The site on this DUF2187 family protein from Lactobacillales posed a mixed chemical problem: acidic side chains lay among hydrophobic ones, across both strands and loops. Covering nonpolar surface is generally favorable, but taking water away from a neighboring carboxylate has a cost.

Target sequence: MKIEFITQTPFGTIISLDDFAPDSKVIGAYITVDGKTLHQIKGIAVELRTEILVNKTDKLIEGQEVKFLQVA

Starting antibody Fv: VH: EVQLQQPGPVLVKPGASVRMSCKASGYTFTDRFMNWVKQSHGKSLEWIGIISPRKGDTKYNQKFKGKATLTVDTSSSTAYMELNSLTSEDSAVYYCTRSRDRDSPGPALAYWGQGTSVTVSS VL: DVVLTQTPLSLPVNIGDQASISCKSTKSLDDPLGQILLDWYLQKPGQSPQLLIYLGSNRYSGVPDRFSGSGSGTDFTLKISRVEAEDLGVYYCFQTYDLPTFGSGTKLEIK

Residues are numbered sequentially along each chain, and the antibody's are marked VH or VL. A script chose the swaps and applied each set to the best design so far. Every structure and outcome here was a computed view of the interface, and none was measured in a laboratory.

## Variant 1: aromatic swaps

The change combining VH S52F/R54Y/P105Y and VL P32Y was predicted to hurt binding badly. VH S52 had hydrogen-bonded to target D19, VH R54 had formed a salt bridge with target D18, and VH P105 had rested on target F5. The variant could not be placed reliably, so the loss of those polar contacts was only a possible cause.

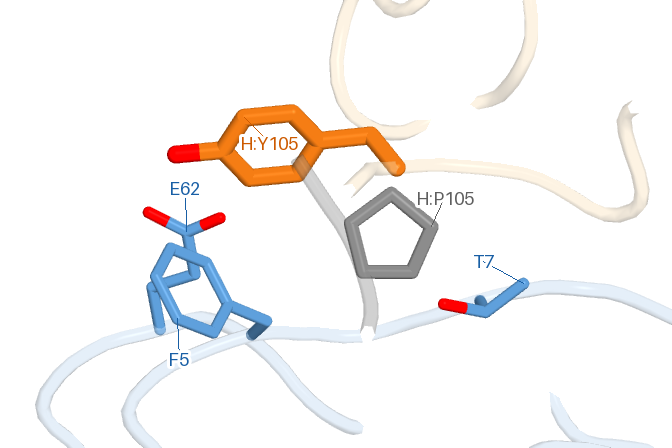
VH P105Y is shown with the old side chain in gray, the new one in orange, and target F5, T7 and E62 in blue. The close-ups each come from a single predicted structure, whose polar contacts are dashed; the discussion ignores those that don't recur across predictions.

## Variant 2: CDR-H1 and CDR-H3

The VH F33Y/R100E/D103Y/S104G variant lost much of its predicted affinity. VH F33 had lain against target D18, D19, F20 and T50, while VH R100 had hydrogen-bonded to target S16. No dependable structure emerged, but turning arginine into glutamate near an acidic surface may have introduced repulsion.

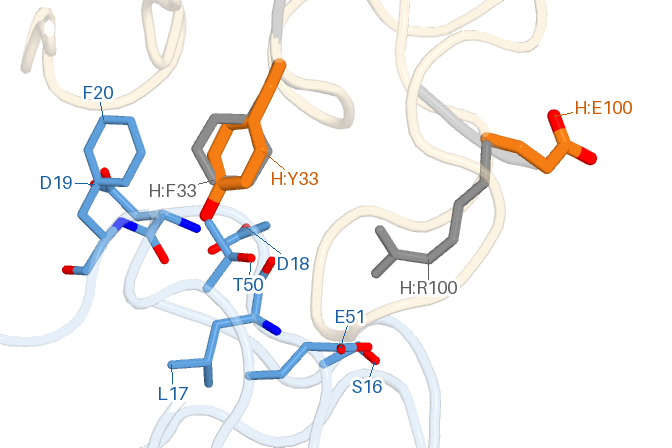
VH F33Y/R100E is overlaid on the earlier pose near target S16, D18, D19, F20 and T50.

## Variant 3: CDR-H3 and the VL loops

With VH R102M/G106E and VL G34K/L99Y, the antibody was expected to bind far worse. Of these positions, only VL L99 had made substantial contact, against target E47. The new binding geometry was uncertain, though replacing glycines could have crowded the loops or restricted their backbones.

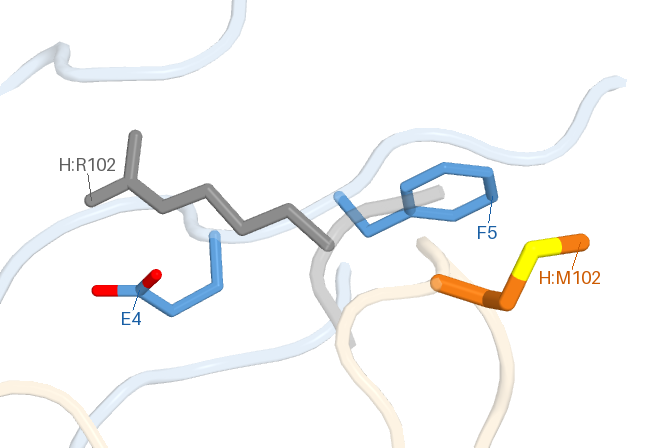
VH R102M is overlaid on the earlier pose beside target E4 and F5.

## Variant 4: charge and size

Swapping in VH D57A and VL L33F/Y97E/P100K sharply weakened modelled binding. VL L33 had nestled among target I14, G43, I44, E51 and L53, and VL P100 had met target L48. Alanine removed the VH D57 charge near target D19, but any benefit was hidden in a variant with no trustworthy placement.

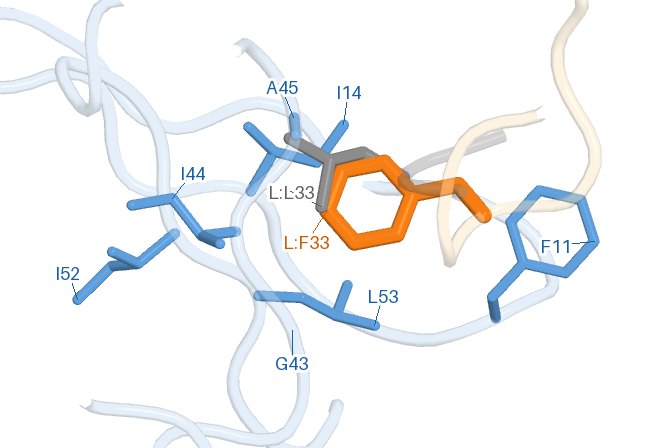
VL L33F appears among target F11, I14, I44, I52 and L53.

## Variant 5: CDR-H2 and the VL loops

The variant with VH S52P and VL Q35R/D98E/L99T gained predicted affinity. VL R35 still lay against target I14 and added a salt bridge to target E51, as arginine's long stem and charged tip allow. VL E98 and T99 only grazed target E47, and the close approach of like charges seen with VL D98 disappeared.

VH P52 kept contact with target F20 but gave up the hydrogen bond to target D19. Elsewhere, VH K59 gained a hydrogen bond to the target E47 backbone, while VH K55 lost its salt bridge and VH F33 some packing. Better charge matching in VL may have outweighed these losses. All four swaps were carried forward.

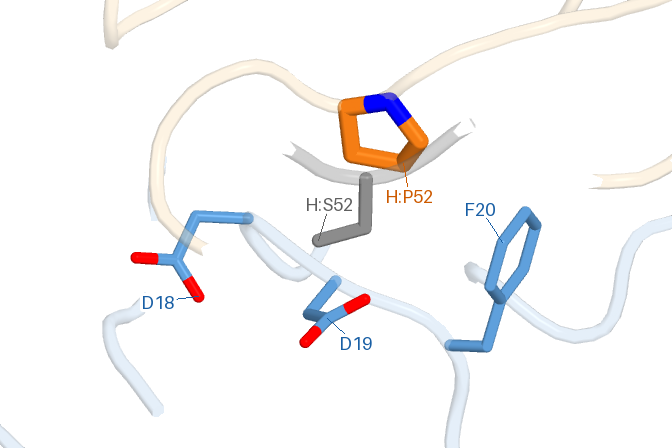
VH S52P is shown beside target D18, D19 and F20.

## Variant 6: a pair of tryptophans

The change to VH D101W and VL P32W hurt predicted binding severely. VH D101 had only brushed target F5, whereas VL P32 had sat against target V46. Tryptophan may have been too bulky at either position, but the modelled complex was too uncertain to tell.

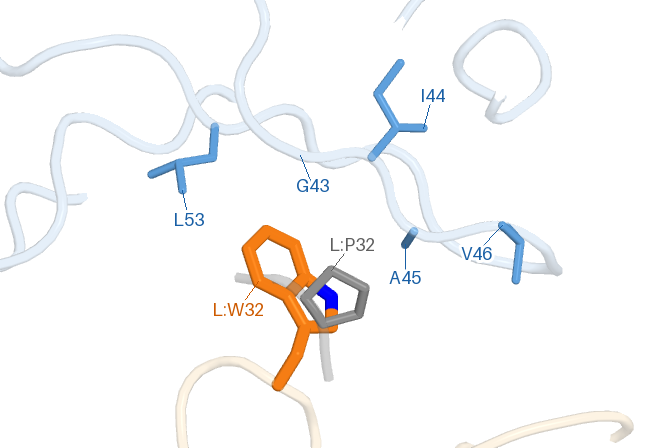
VL P32W appears near target G43, I44, A45, V46 and L53.

## Variant 7: a pair of prolines

The variant with VH P105Y and VL P32I lost a great deal of computed affinity. It replaced the VL proline against target V46 and a VH proline skimming target T7, and no convincing arrangement resulted. Proline restrains the backbone, so either may have helped shape its loop.

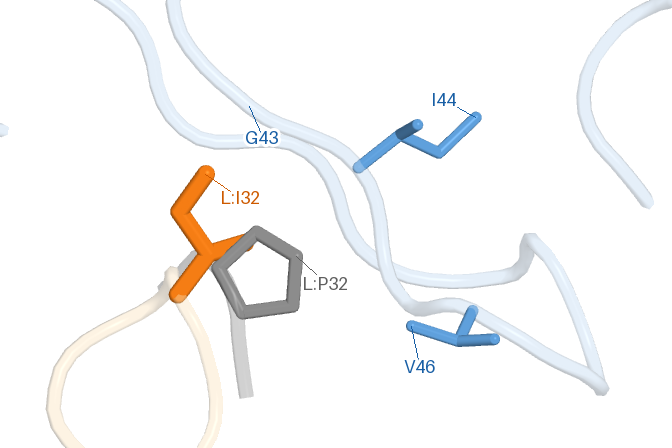
VL P32I is shown with target G43, I44 and V46.

## Variant 8: methionine and threonine

With VH L109M and VL I36T, the antibody was predicted to bind better. Neither position touched the target consistently, before or after. However, VH R100 gained a hydrogen bond to the target T50 backbone, and VH D31 no longer sat close to the like charge of target E4, suggesting an indirect adjustment of the loops. Both swaps were kept.

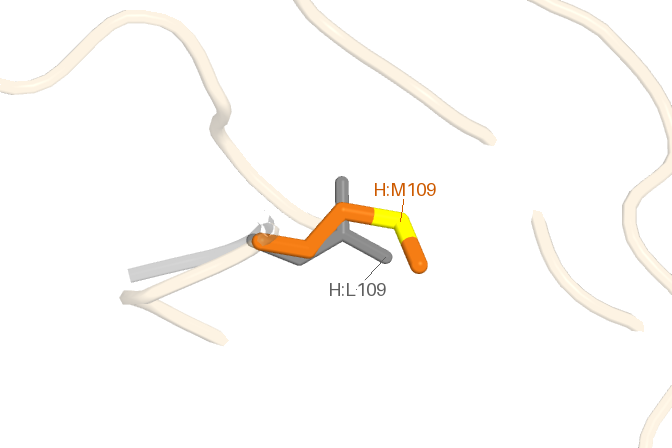
VH L109M is shown with no target residue close enough to draw.

## Variant 9: aliphatic swaps

The change combining VH P52I/T58I and VL L37A/G56V helped modelled binding. VH I52 covered target D19 as well as F20, which proline had already reached, and VH K55 recovered its salt bridge to target D19. VH position 58 stayed marginal to the interface, and neither VL position made lasting contact.

The fuller fit at VH position 52 was a plausible cause, although it was not tested alone and VL L33 lost its packing against target I14. This became the best design so far.

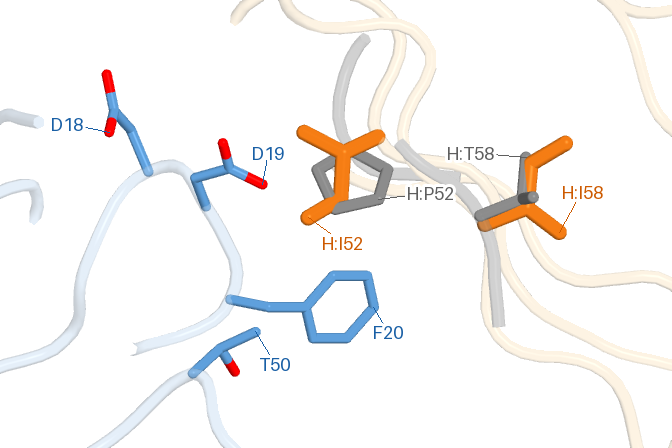
VH P52I/T58I appears near target D18, D19, F20 and T50.

## Variant 10: removing charges

The variant with VH R100G and VL E98I suffered a large drop in predicted affinity. VH R100 had paired with target E4, lain against target F5 and S16, and hydrogen-bonded to target T50 and the L17 backbone. Glycine retained only a faint touch on target F5. Since VL position 98 remained peripheral, the missing arginine was the likelier cause.

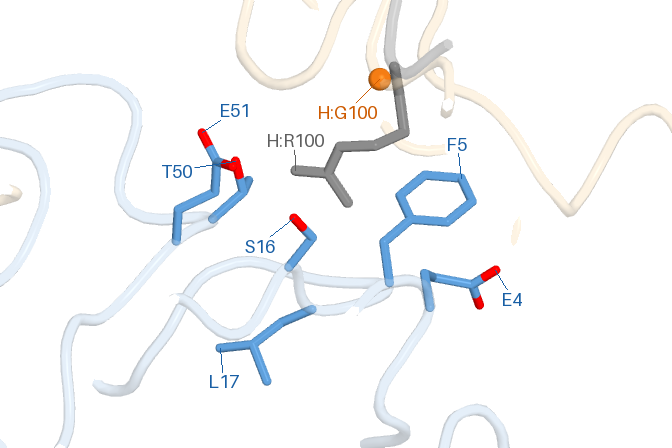
VH R100G is shown among target E4, F5, S16, L17 and T50.

## Variant 11: a proline and a glycine

With VH P107I and VL G34E, the antibody was expected to bind much less well. Glancing contacts became closer ones, VH I107 with target L48 and VL E34 with target F11, but VH R100 lost its packing on target F5. Altered loop shape, or a carboxylate against a nonpolar ring, may have cost more than the new contacts returned.

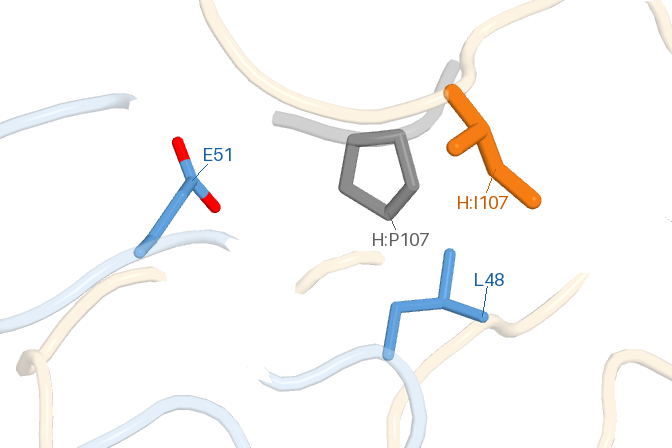
VH P107I appears beside target L48 and E51.

## Variant 12: CDR-H2 and CDR-H3

The VH I52T/K55V/P107Y/A110D change was predicted to hurt binding. VH Y107 reached target L48 and E51 and hydrogen-bonded to target T50. Meanwhile, target D19 lost its packing with VH position 52 and its salt bridge with VH position 55. Those losses may have outweighed the tyrosine's new contacts.

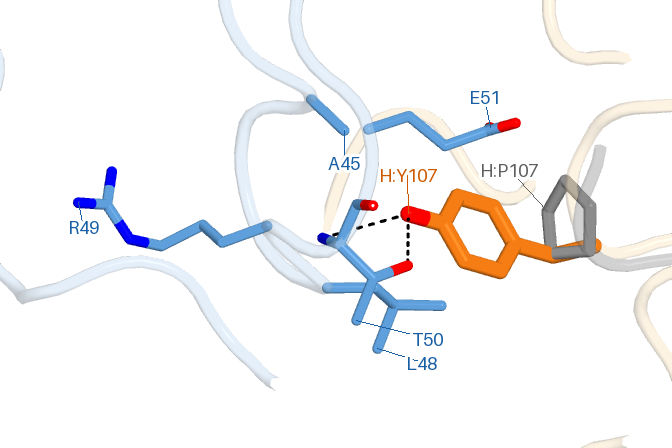
VH P107Y is shown with target L48, R49, T50 and E51.

## Variant 13: CDR-H2, CDR-H3 and CDR-L3

The variant with VH D57E/R102S/G106A and VL Y97F lost much of its modelled affinity. VH S102 still met target F5 but lacked arginine's salt bridge to target E62. VH E57 stayed on target F20 without crowding the charge of target D19, and the other swaps left contacts similar. The missing bridge was the most visible candidate for the decline.

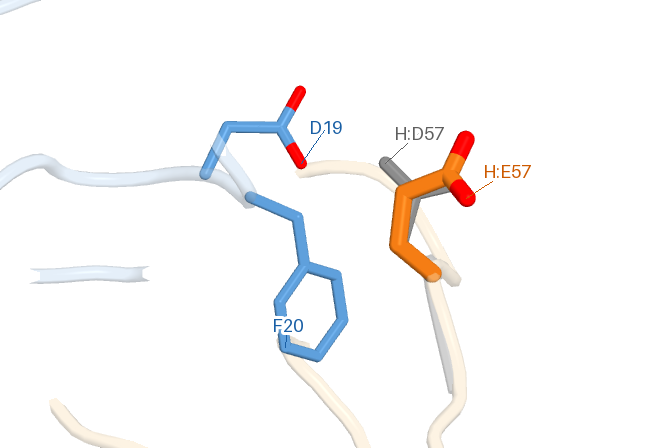
VH D57E appears next to target D19 and F20.

## Variant 14: aliphatic and charged swaps

With VH I58L/P107V and VL Y97R/P100E, predicted binding was far weaker. VL R97 gave up tyrosine's close fit against target V46, and VL E100 put a charge near target L48. That leucine gained VH V107 and I50 as partners but lost VH W47, and VH R54 lost a salt bridge to target E4. Charges may have suited this nonpolar patch poorly.

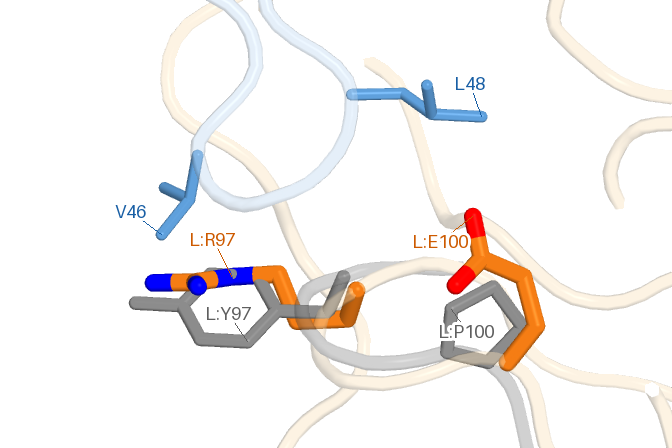
VL Y97R/P100E is shown near target V46 and L48.

## Variant 15: leucines and aromatics

The VH D31L/I52L/R100F/D101Y change greatly impaired computed binding, and left no reliable structure to inspect. Phenylalanine could not supply the salt bridge and hydrogen bonds of VH R100, which offered a likely explanation, although the other swaps may have contributed.

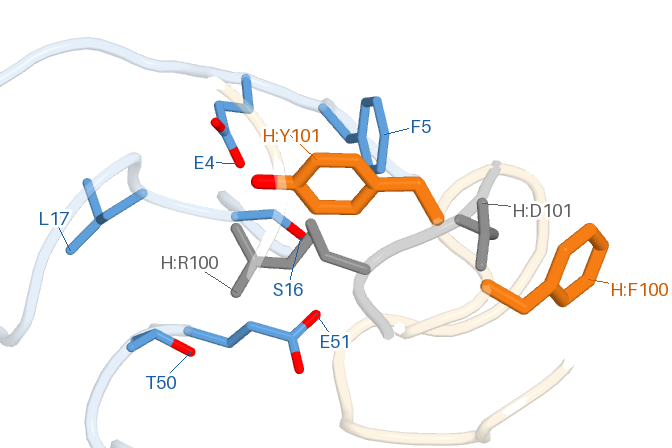
VH R100F/D101Y is overlaid on the earlier pose near target E4, F5, S16, L17 and T50.

## Variant 16: redistributing positive charge

The variant with VH R32Y/R100M and VL E98R/T99K fell steeply in predicted affinity. VL K99 settled against target E47, but neither VH Y32 nor M100 held a consistent contact. Positive charge added in VL apparently could not make up for the specific contacts of VH R100.

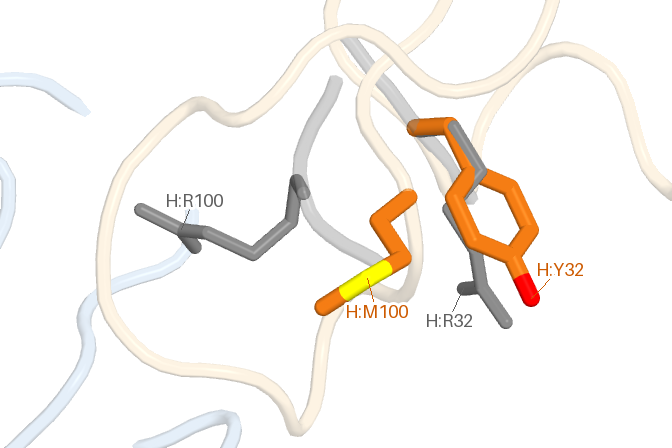
VH R32Y/R100M is shown with the old binder overlaid on the new pose and no target residue close enough to draw.

## Variant 17: uncharged replacements

With VH F33L/I50V/D101N and VL E98L, the antibody was expected to bind far worse. VH L33 still met target T50, VL L98 gained packing on target V46, and the other two positions remained peripheral. VH R54 lost its salt bridge to target E4, but the contacts did not clearly explain so large a decline.

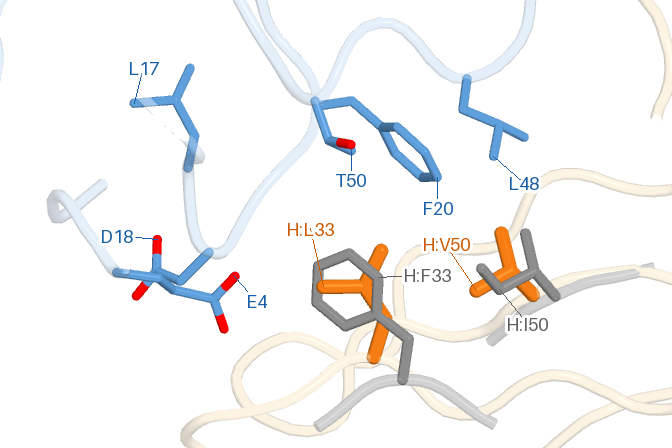
VH F33L/I50V appears near target D18, F20, L48 and T50.

## Variant 18: across the VH loops

The VH D31R/I52Y/R100N/G106N change was predicted to hurt binding badly, and the antibody's position was unresolved. Asparagine lacked the reach and charge with which VH R100 had engaged target E4. Tyrosine may also have been too large where VH I52 had met target D19 and F20.

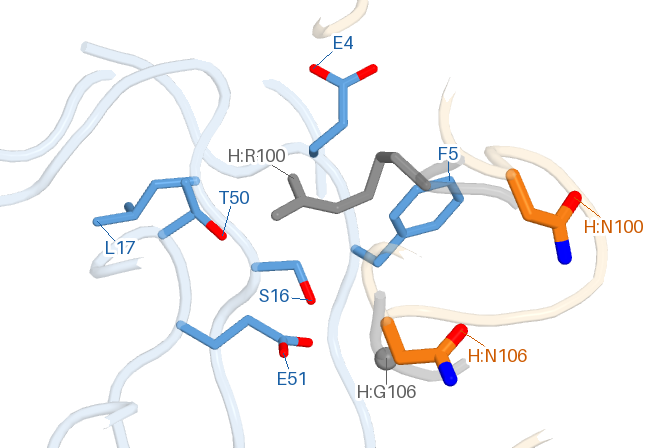
VH R100N/G106N is shown among target E4, F5, S16, L17, T50 and E51.

## The resulting design

Variant 9 was the overall best, with a confidently modelled interface and far better predicted binding than the start. It carried VH S52I/T58I/L109M and VL Q35R/I36T/L37A/G56V/D98E/L99T.

Final sequence: VH: EVQLQQPGPVLVKPGASVRMSCKASGYTFTDRFMNWVKQSHGKSLEWIGIIIPRKGDIKYNQKFKGKATLTVDTSSSTAYMELNSLTSEDSAVYYCTRSRDRDSPGPAMAYWGQGTSVTVSS VL: DVVLTQTPLSLPVNIGDQASISCKSTKSLDDPLGRTALDWYLQKPGQSPQLLIYLVSNRYSGVPDRFSGSGSGTDFTLKISRVEAEDLGVYYCFQTYETPTFGSGTKLEIK

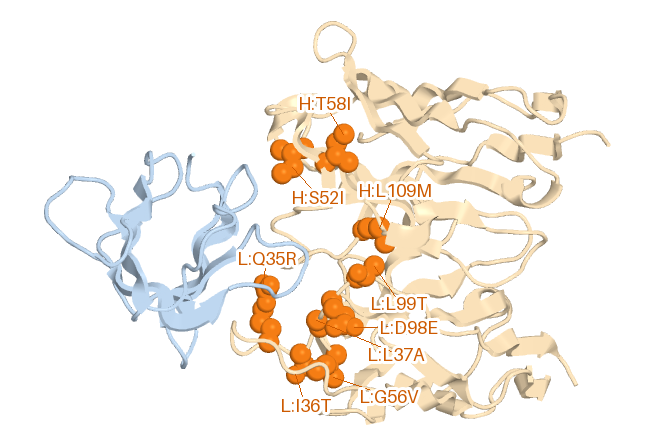
The whole final complex shows the target in pale blue and the binder in pale orange, with side chains that differ from the start as orange spheres.

The predictions favored long, positive side chains placed where they could reach particular target acids: VH R54 with E4 and D18, VH K55 with D19, VH K59 with E47, VH R102 with E62, and VL R35 with E51. VH R100 appeared central, combining a salt bridge to target E4 with packing and hydrogen bonds. Every variant replacing it fared far worse, though each carried other swaps too.

Between the charges, the predictions favored closely fitted hydrophobic side chains: VH I52 on target D19 and F20, VH F33 on target T50, VH W47 on target L48, VL L33 against target I44, I52 and L53, and VL P32 and Y97 on target V46.

They disfavored variants that put aromatics at VH position 52, charged VL positions 97 and 100, or replaced the loop prolines and glycines at VH 105 to 107 and VL 32 and 34. These warnings all came from combined swaps. Extra contact alone was not enough, and the predictions favored keeping those loop residues, with basic side chains facing the acids and nonpolar ones filling the space between.